A row of exposed leucines and valines, with charged residues at its edges, poses a double problem: a binder must cover the greasy surface without stranding the charges away from water or a partner. Such was the site on Mb0899c, an uncharacterized protein from Mycobacterium bovis, and the binder was a nanobody. All structures and binding outcomes described here were computed rather than measured.

Target sequence: WLLVRGHGPQQPEISAYSHGHLTRVGPYLYCNVVDLDDCQTPQAQGELPVSERYPVQLSVPEVISRAPWRLLQVYQDPANTTSTLFRPDTRLAVTIPTVDPQRGRLTGIVVQLLTLVVDHSGELRDVPHAEWSVRLIF

Starting nanobody, numbered sequentially along the chain: QWQLVESGGGLVQAGGSLRLSCTASGFDFEFATMGWYRQTAGNEREWVAFINGEGYPKYADSVKGRFTISRDNAKNTVYLQMNSLKPEDTAVYYCAARRVGEEGTSWGQGTPVTVSS

A model of the two together, with the target as the first chain:
């Protein structure tokens, strides 16, 4: 046990696997929920080699899956991005095909934790307070 | 849908205190942002205070320092402690709730508060 201790708990990582390749990534954006100007931006986007034959197996740790979390699937045309919100404790792993017949090649996967903020008009809006990102490399 | 029931409103003299409660039923209360709005006749509802699922509060400038919002997740209840009340705090107070990703805000029926001079 060292006299000099490390700082705080490690930030959670997600895992993405496809056909023998695995990447574990920490958050691309990680903010204080009481002060969304107080963010860490490690700027580490994961990369995962993929092919059209094999899907991505995405998994998230309990600290993510126990809260509401959102999956973005980013395609060649970013206008085709899809968004899926998972309720707490309903999903911790997702299988994602790398090609969609209508949307083309999947180029990115983003996992978000969301919070609600009040805007200047008094309306609540969903905003991300943490994001994880993996770029898919064909 | 979830239901919100307010209580604790009433008539109080200026400088006095009231504590409002709002009990929610039938959902993931701990992940909801809870709050209070108020409305006077002829005006739009204005926000008063919010508290997110992690317990962090936010206040409108007009009530900061006088009002305190808190939550008890075991009882599915949010509280608004209103101190140093002024006649301009007279309004119907509405409990509000919203979960991440849901459209719109759920509202209680309102509890009237009158602060007399």
């Amino acid at each position: 046990w060292l006299l000099v201790r490390g700082h705080g708990p490690q930030q959670p990582e997600i895992s993405a696997y496809s056909h023998g390749h695995l990447t574990r990534v920490g958050p691309y954006l990680y903010c204080n929920v009481v002060d969304l100007d107080d963010c860490q931006t490690p700027q580490a986007q994961g990369e995962l080699p993929v092919s059209e034959r094999y899907p991505v197996q995405l998994s998230v740790p309990e600290v993510i899956s126990r809260a509401p979390w959102r999956l973005l699937q980013v395609y060649q045309d970013p206008a085709n991005t899809t968004s899926t919100l998972f309720r707490p404790d309903t999903r911790l792993a997702v299988t994602i095909p790398t090609v969609d017949p209508q949307r083309g090649r999947l180029t990115g996967i983003v996992v978000q934790l969301l919070t609600l903020v009040v805007d200047h008009s008094g309306e609540l809006r969903d905003v991300p307070h943490a994001e994880w990102s993996v770029r898919l490399i064909f | 849908q979830w239901q919100l029931v307010e209580s604790g409103g009433g008539l109080v003299q200026a400088g006095g205190s009231l504590r409002l409660s709002c009990t929610a039923s039938g959902f993931d209360f701990e992940f909801a942002t809870m709050g209070w709005y108020r409305q006077t006749a002829g005006n739009e509802r204005e926000w008063v205070a919010f508290i997110n699922g992690e317990g962090y509060p936010k206040y409108a400038d007009s009530v900061k320092g006088r009002f305190t919002i808190s939550r008890d997740n075991a009882k599915n209840t949010v509280y608004l402690q209103m101190n140093s009340l002024k006649p301009e705090d007279t309004a119907v107070y509405y409990c509000a709730a919203r979960r991440v990703g849901e459209e719109g805000t759920s509202w209680g029926q309102g509890t009237p508060v009158t602060v007399s001079s």

At the start, the binder's Thr33, Trp47, Phe50 and Val100 covered the target's Leu114, Leu116, Val118 and Leu124. In CDR3, the third binding loop, Arg98 paired with target Asp126, while Arg99 sat near target Arg87.

The first mutant, K58F+V100Y, was predicted to impair binding severely. Lys58 in CDR2 had no steady contact, whereas Val100 had nestled against target Leu114, Thr115 and Leu116. The mutant could not be placed reliably. Tyrosine may have been too bulky there, though neither replacement was tested alone.

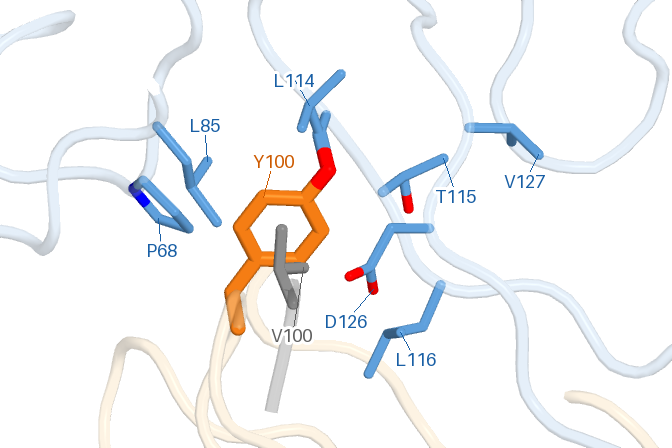
V100Y is shown with the old side chain gray, the new one orange and target residues, including Leu114, Thr115 and Leu116, blue. Each close-up shows one of several predicted models, with close polar atoms joined by dashes; the description keeps to bonds found in a majority of the models.

With F31W+R98L+G101H, predicted affinity was far lower, and no trustworthy pose emerged. Phe31 in CDR1 had rested on target Ala67, Pro68 and Pro88, and the backbone of Gly101 had hydrogen-bonded to target Asp126. Both grew larger, while leucine could not reproduce the salt bridge of Arg98. Crowding and lost charge pairing were both plausible causes.

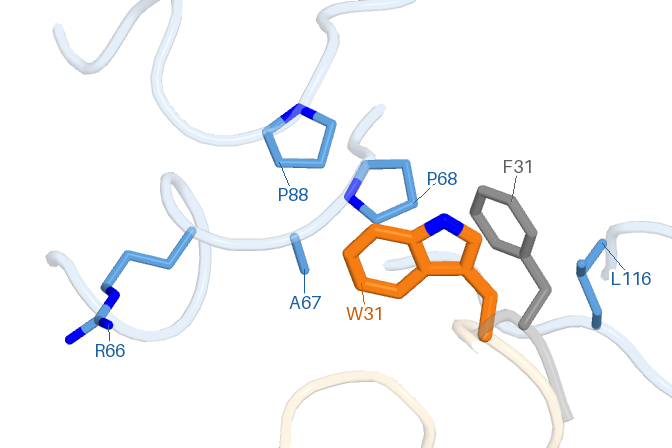
F31W appears beside target Ala67, Pro68 and Pro88, with the old binder laid onto the new pose.

F50Y+R98F+V100D left predicted affinity about unchanged, so the starting design remained the incumbent. The nanobody had moved, however. Its Tyr50 and Phe98 now met target Pro101 in place of Leu124 and its neighbours, and its Asp100 paired with target Arg103. This tie therefore said little about what the original site tolerated.

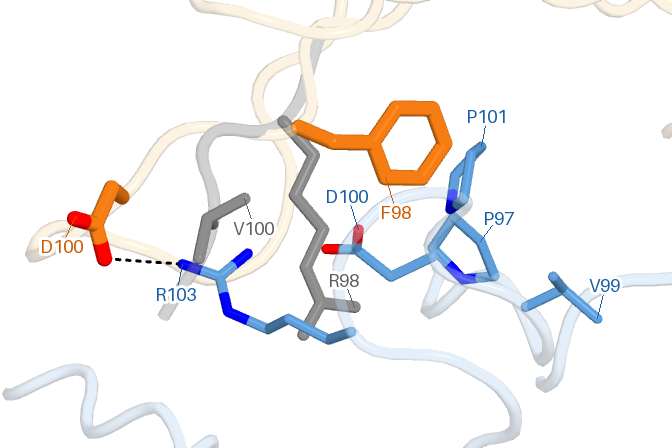
R98F and V100D are shown with target Pro97, Pro101 and Arg103, the old binder superimposed on the new pose.

F31Y+R98K+R99Q was level with the incumbent by the score and was not kept. Glutamine removed a positive charge near target Arg87, but Lys98, while still lying on target Leu116 and Leu124, made no salt bridge. Of the three target contacts of Phe31, Tyr31 retained only Pro88. Gains and losses may have cancelled.

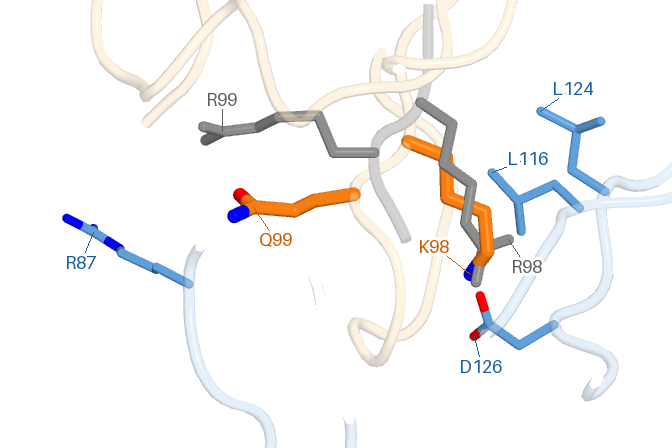
R98K and R99Q are drawn with target Arg87, Leu116, Leu124 and Asp126.

F31Y+R99N was expected to help slightly and became the incumbent. Tyr31 leaned on target Pro88 and added a hydrogen bond to Asp89. Neutral Asn99 only grazed target Leu116, but it ended the pairing of like charges with Arg87, this time with the binder's Arg98 intact. Either replacement could have supplied the gain.

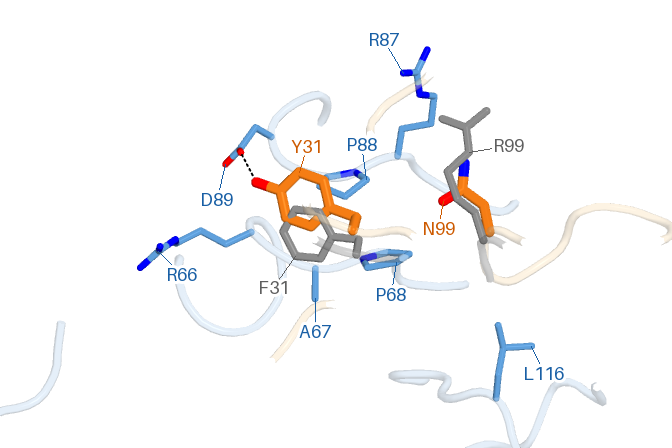
F31Y and R99N are shown near target Arg87, Pro88, Asp89 and Leu116.

The next mutant, R98K+N99Y+T105P, was superior by the score, and all three replacements were carried forward. Here Lys98 kept both the leucine contacts and the salt bridge to target Asp126. Tyr99 lay against target Arg87, as aromatic rings often do with arginine, while Pro105, like the threonine before it, merely brushed target Leu124. The binder's Glu102 gained contact with target Leu85 and took over from binder Asp28 as the salt-bridge partner of Arg87. These CDR3 contacts may have outweighed the losses, which included the hydrogen bond of Tyr31.

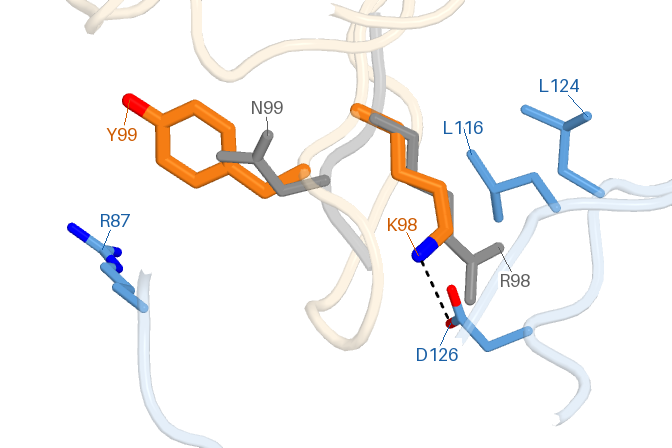
R98K and N99Y appear with target Arg87, Leu116, Leu124 and Asp126.

Predicted affinity was lower for D28T+Y31R. Position 28 in CDR1 made no lasting contact before or after. Tyr31 had by now covered target Pro68, Arg87 and Pro88, but arginine reached only Pro88. The binder's Phe50 and Tyr99 also let go of target Leu116 and Arg87, respectively, so thinner packing may have been the cost.

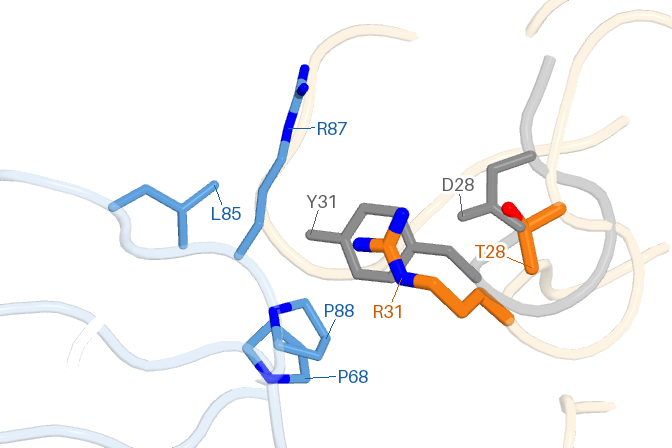
Y31R and D28T are shown with target Pro68, Leu85, Arg87 and Pro88.

Y99D+V100L+E102D was expected to hurt greatly, and it yielded no dependable pose. In the incumbent, Tyr99 and Glu102 had both engaged target Arg87, with Val100 against target Pro68, Leu114 and Leu116. Removing the ring, enlarging the valine or shortening the acid could each have spoiled that fit.

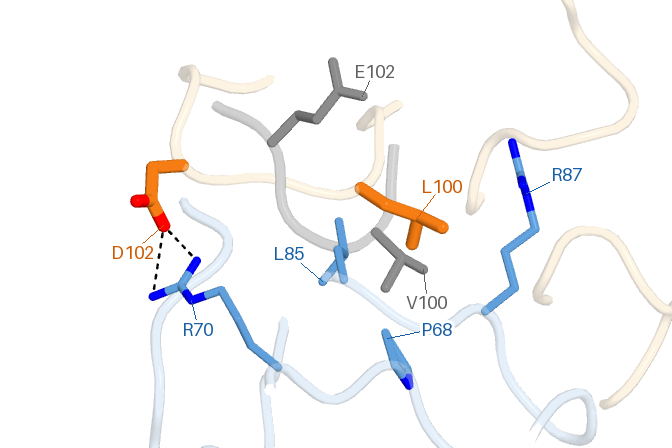
V100L and E102D are drawn near target Pro68, Leu85 and Arg87, with the old binder overlaid on the new pose.

K58E+Y99Q+E102D was inferior by the score. Position 58 stayed at the fringe of the interface. Gln99 only skimmed target Arg87, where tyrosine had packed, and Asp102 kept the salt bridge but, one carbon shorter, lost target Leu85. Despite new contacts from the binder's Tyr31 and Val100, the result suggested that nonpolar contact mattered here alongside charge.

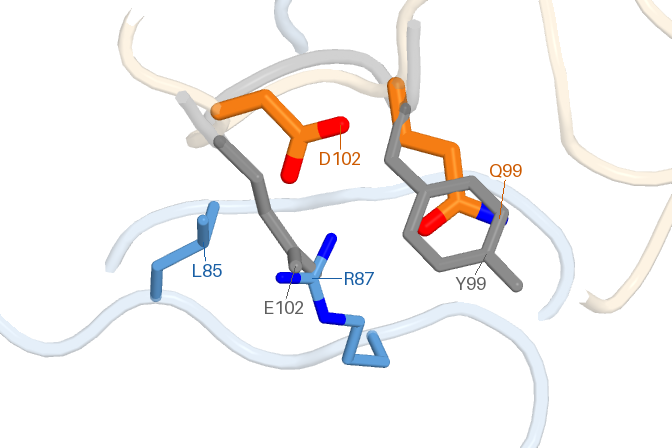
E102D and Y99Q appear beside target Leu85 and Arg87.

Y31R+E54G was predicted to make no real difference, and the incumbent stayed. Neither glutamate nor glycine at CDR2 position 54 held a contact. Arg31 lay against target Arg87 and Pro88 despite the like charge, while Tyr99 lost its contact with Arg87, an apparently even exchange.

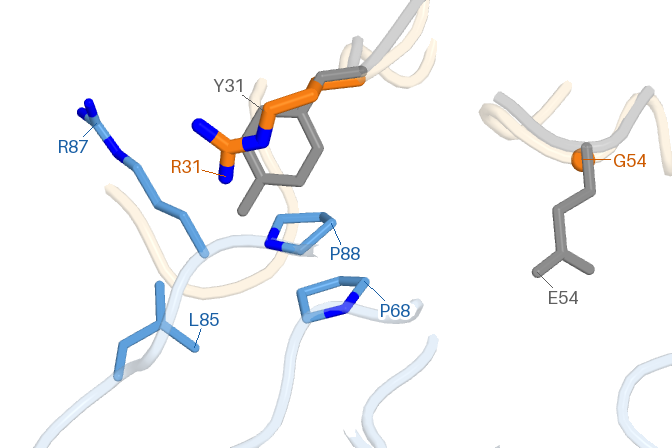
Y31R and E54G are shown with target Pro68, Arg87 and Pro88.

For T33I+Y56I, predicted affinity was much lower, with no credible placement on the target. Thr33 had touched target Leu116, and Tyr56 in CDR2 had covered target Val33 and Val34. Isoleucine is greasy enough for either spot, so the trouble may have been shape: it is larger than threonine and lacks the flat face of tyrosine.

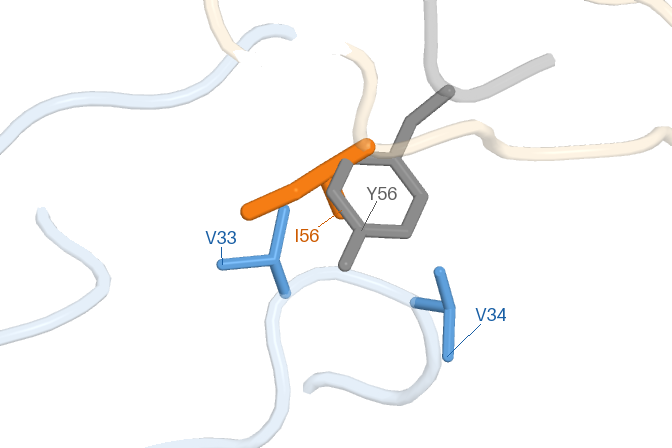
Y56I is drawn with target Val33 and Val34.

E30R+Y31R was predicted to improve binding and became the incumbent. The contacts did not explain why. Position 30 had no steady partner in either form, Arg31 again met target Arg87 and Pro88, and Tyr99 again lost Arg87. Since Y31R had also appeared in a loss and a tie, the gain may have depended on E30R or on the combination.

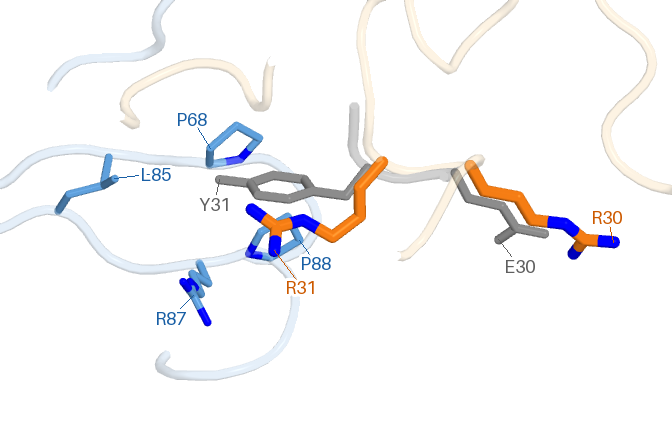
Y31R and E30R appear with target Pro68, Leu85, Arg87 and Pro88.

T33Y+E102W was far inferior by the score. Tyr33 kept contact with target Leu116 and added hydrogen bonds to its backbone and to Thr115, and binder Arg31 paired with target Asp89. Trp102, however, rested on target Arg87 without the former salt bridge or Leu85 contact, and Lys98 lost its bridge to target Asp126. The new bonds apparently did not repay those losses.

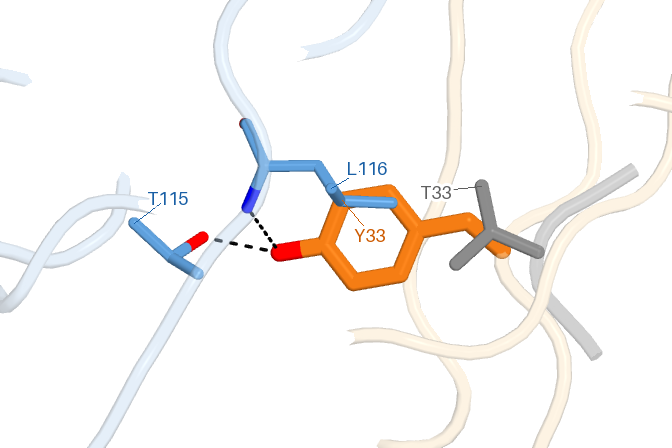
T33Y is shown against target Thr115 and Leu116.

K98I+V100Y was predicted to impair binding sharply, leaving the pose uncertain. Isoleucine could not pair with target Asp126 as lysine had, and tyrosine again replaced a compact valine seated on target Pro68, Leu114, Thr115 and Leu116. Their separate effects remained unknown.

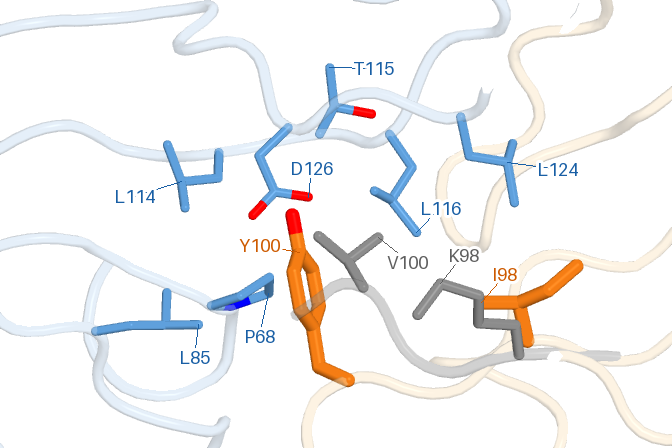
V100Y and K98I are drawn with target Leu114, Leu116, Leu124 and Asp126, the old binder laid onto the new pose.

The best design overall was thus the E30R+Y31R mutant, which differed from the start by E30R+F31R+R98K+R99Y+T105P. Its predicted affinity was far higher than that of the starting nanobody, although its interface was modelled with only moderate confidence.

Final sequence: QWQLVESGGGLVQAGGSLRLSCTASGFDFRRATMGWYRQTAGNEREWVAFINGEGYPKYADSVKGRFTISRDNAKNTVYLQMNSLKPEDTAVYYCAAKYVGEEGPSWGQGTPVTVSS

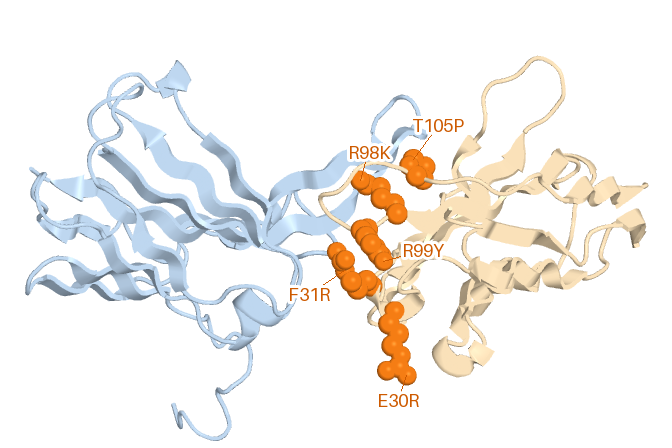
The whole final complex is shown with the target pale blue, the binder pale orange and the side chains that differ from the start as orange spheres.

The predictions favored a binder that covered the target's hydrophobic strands and answered the charges on either side. Binder Thr33, Trp47, Phe50 and Val100 supplied the cover, with Tyr56 on target Val34 and Tyr37 bonded to the backbone of target Gly122. A long, positive side chain at binder position 98 crossed the target's leucines to reach Asp126, which the backbone of binder Gly101 also held, and glutamate at 102 reached both Leu85 and Arg87 of the target. The preferred designs had a neutral residue at binder position 99, and the best had arginines at 30 and 31, for unclear reasons.

The predictions disfavored mutants with larger side chains at binder positions 33 or 100, aliphatic residues at 98, or a replacement for Glu102. Because every mutant combined replacements, these were patterns rather than isolated effects, but they pointed toward keeping the central side chains compact and both flanking salt bridges intact.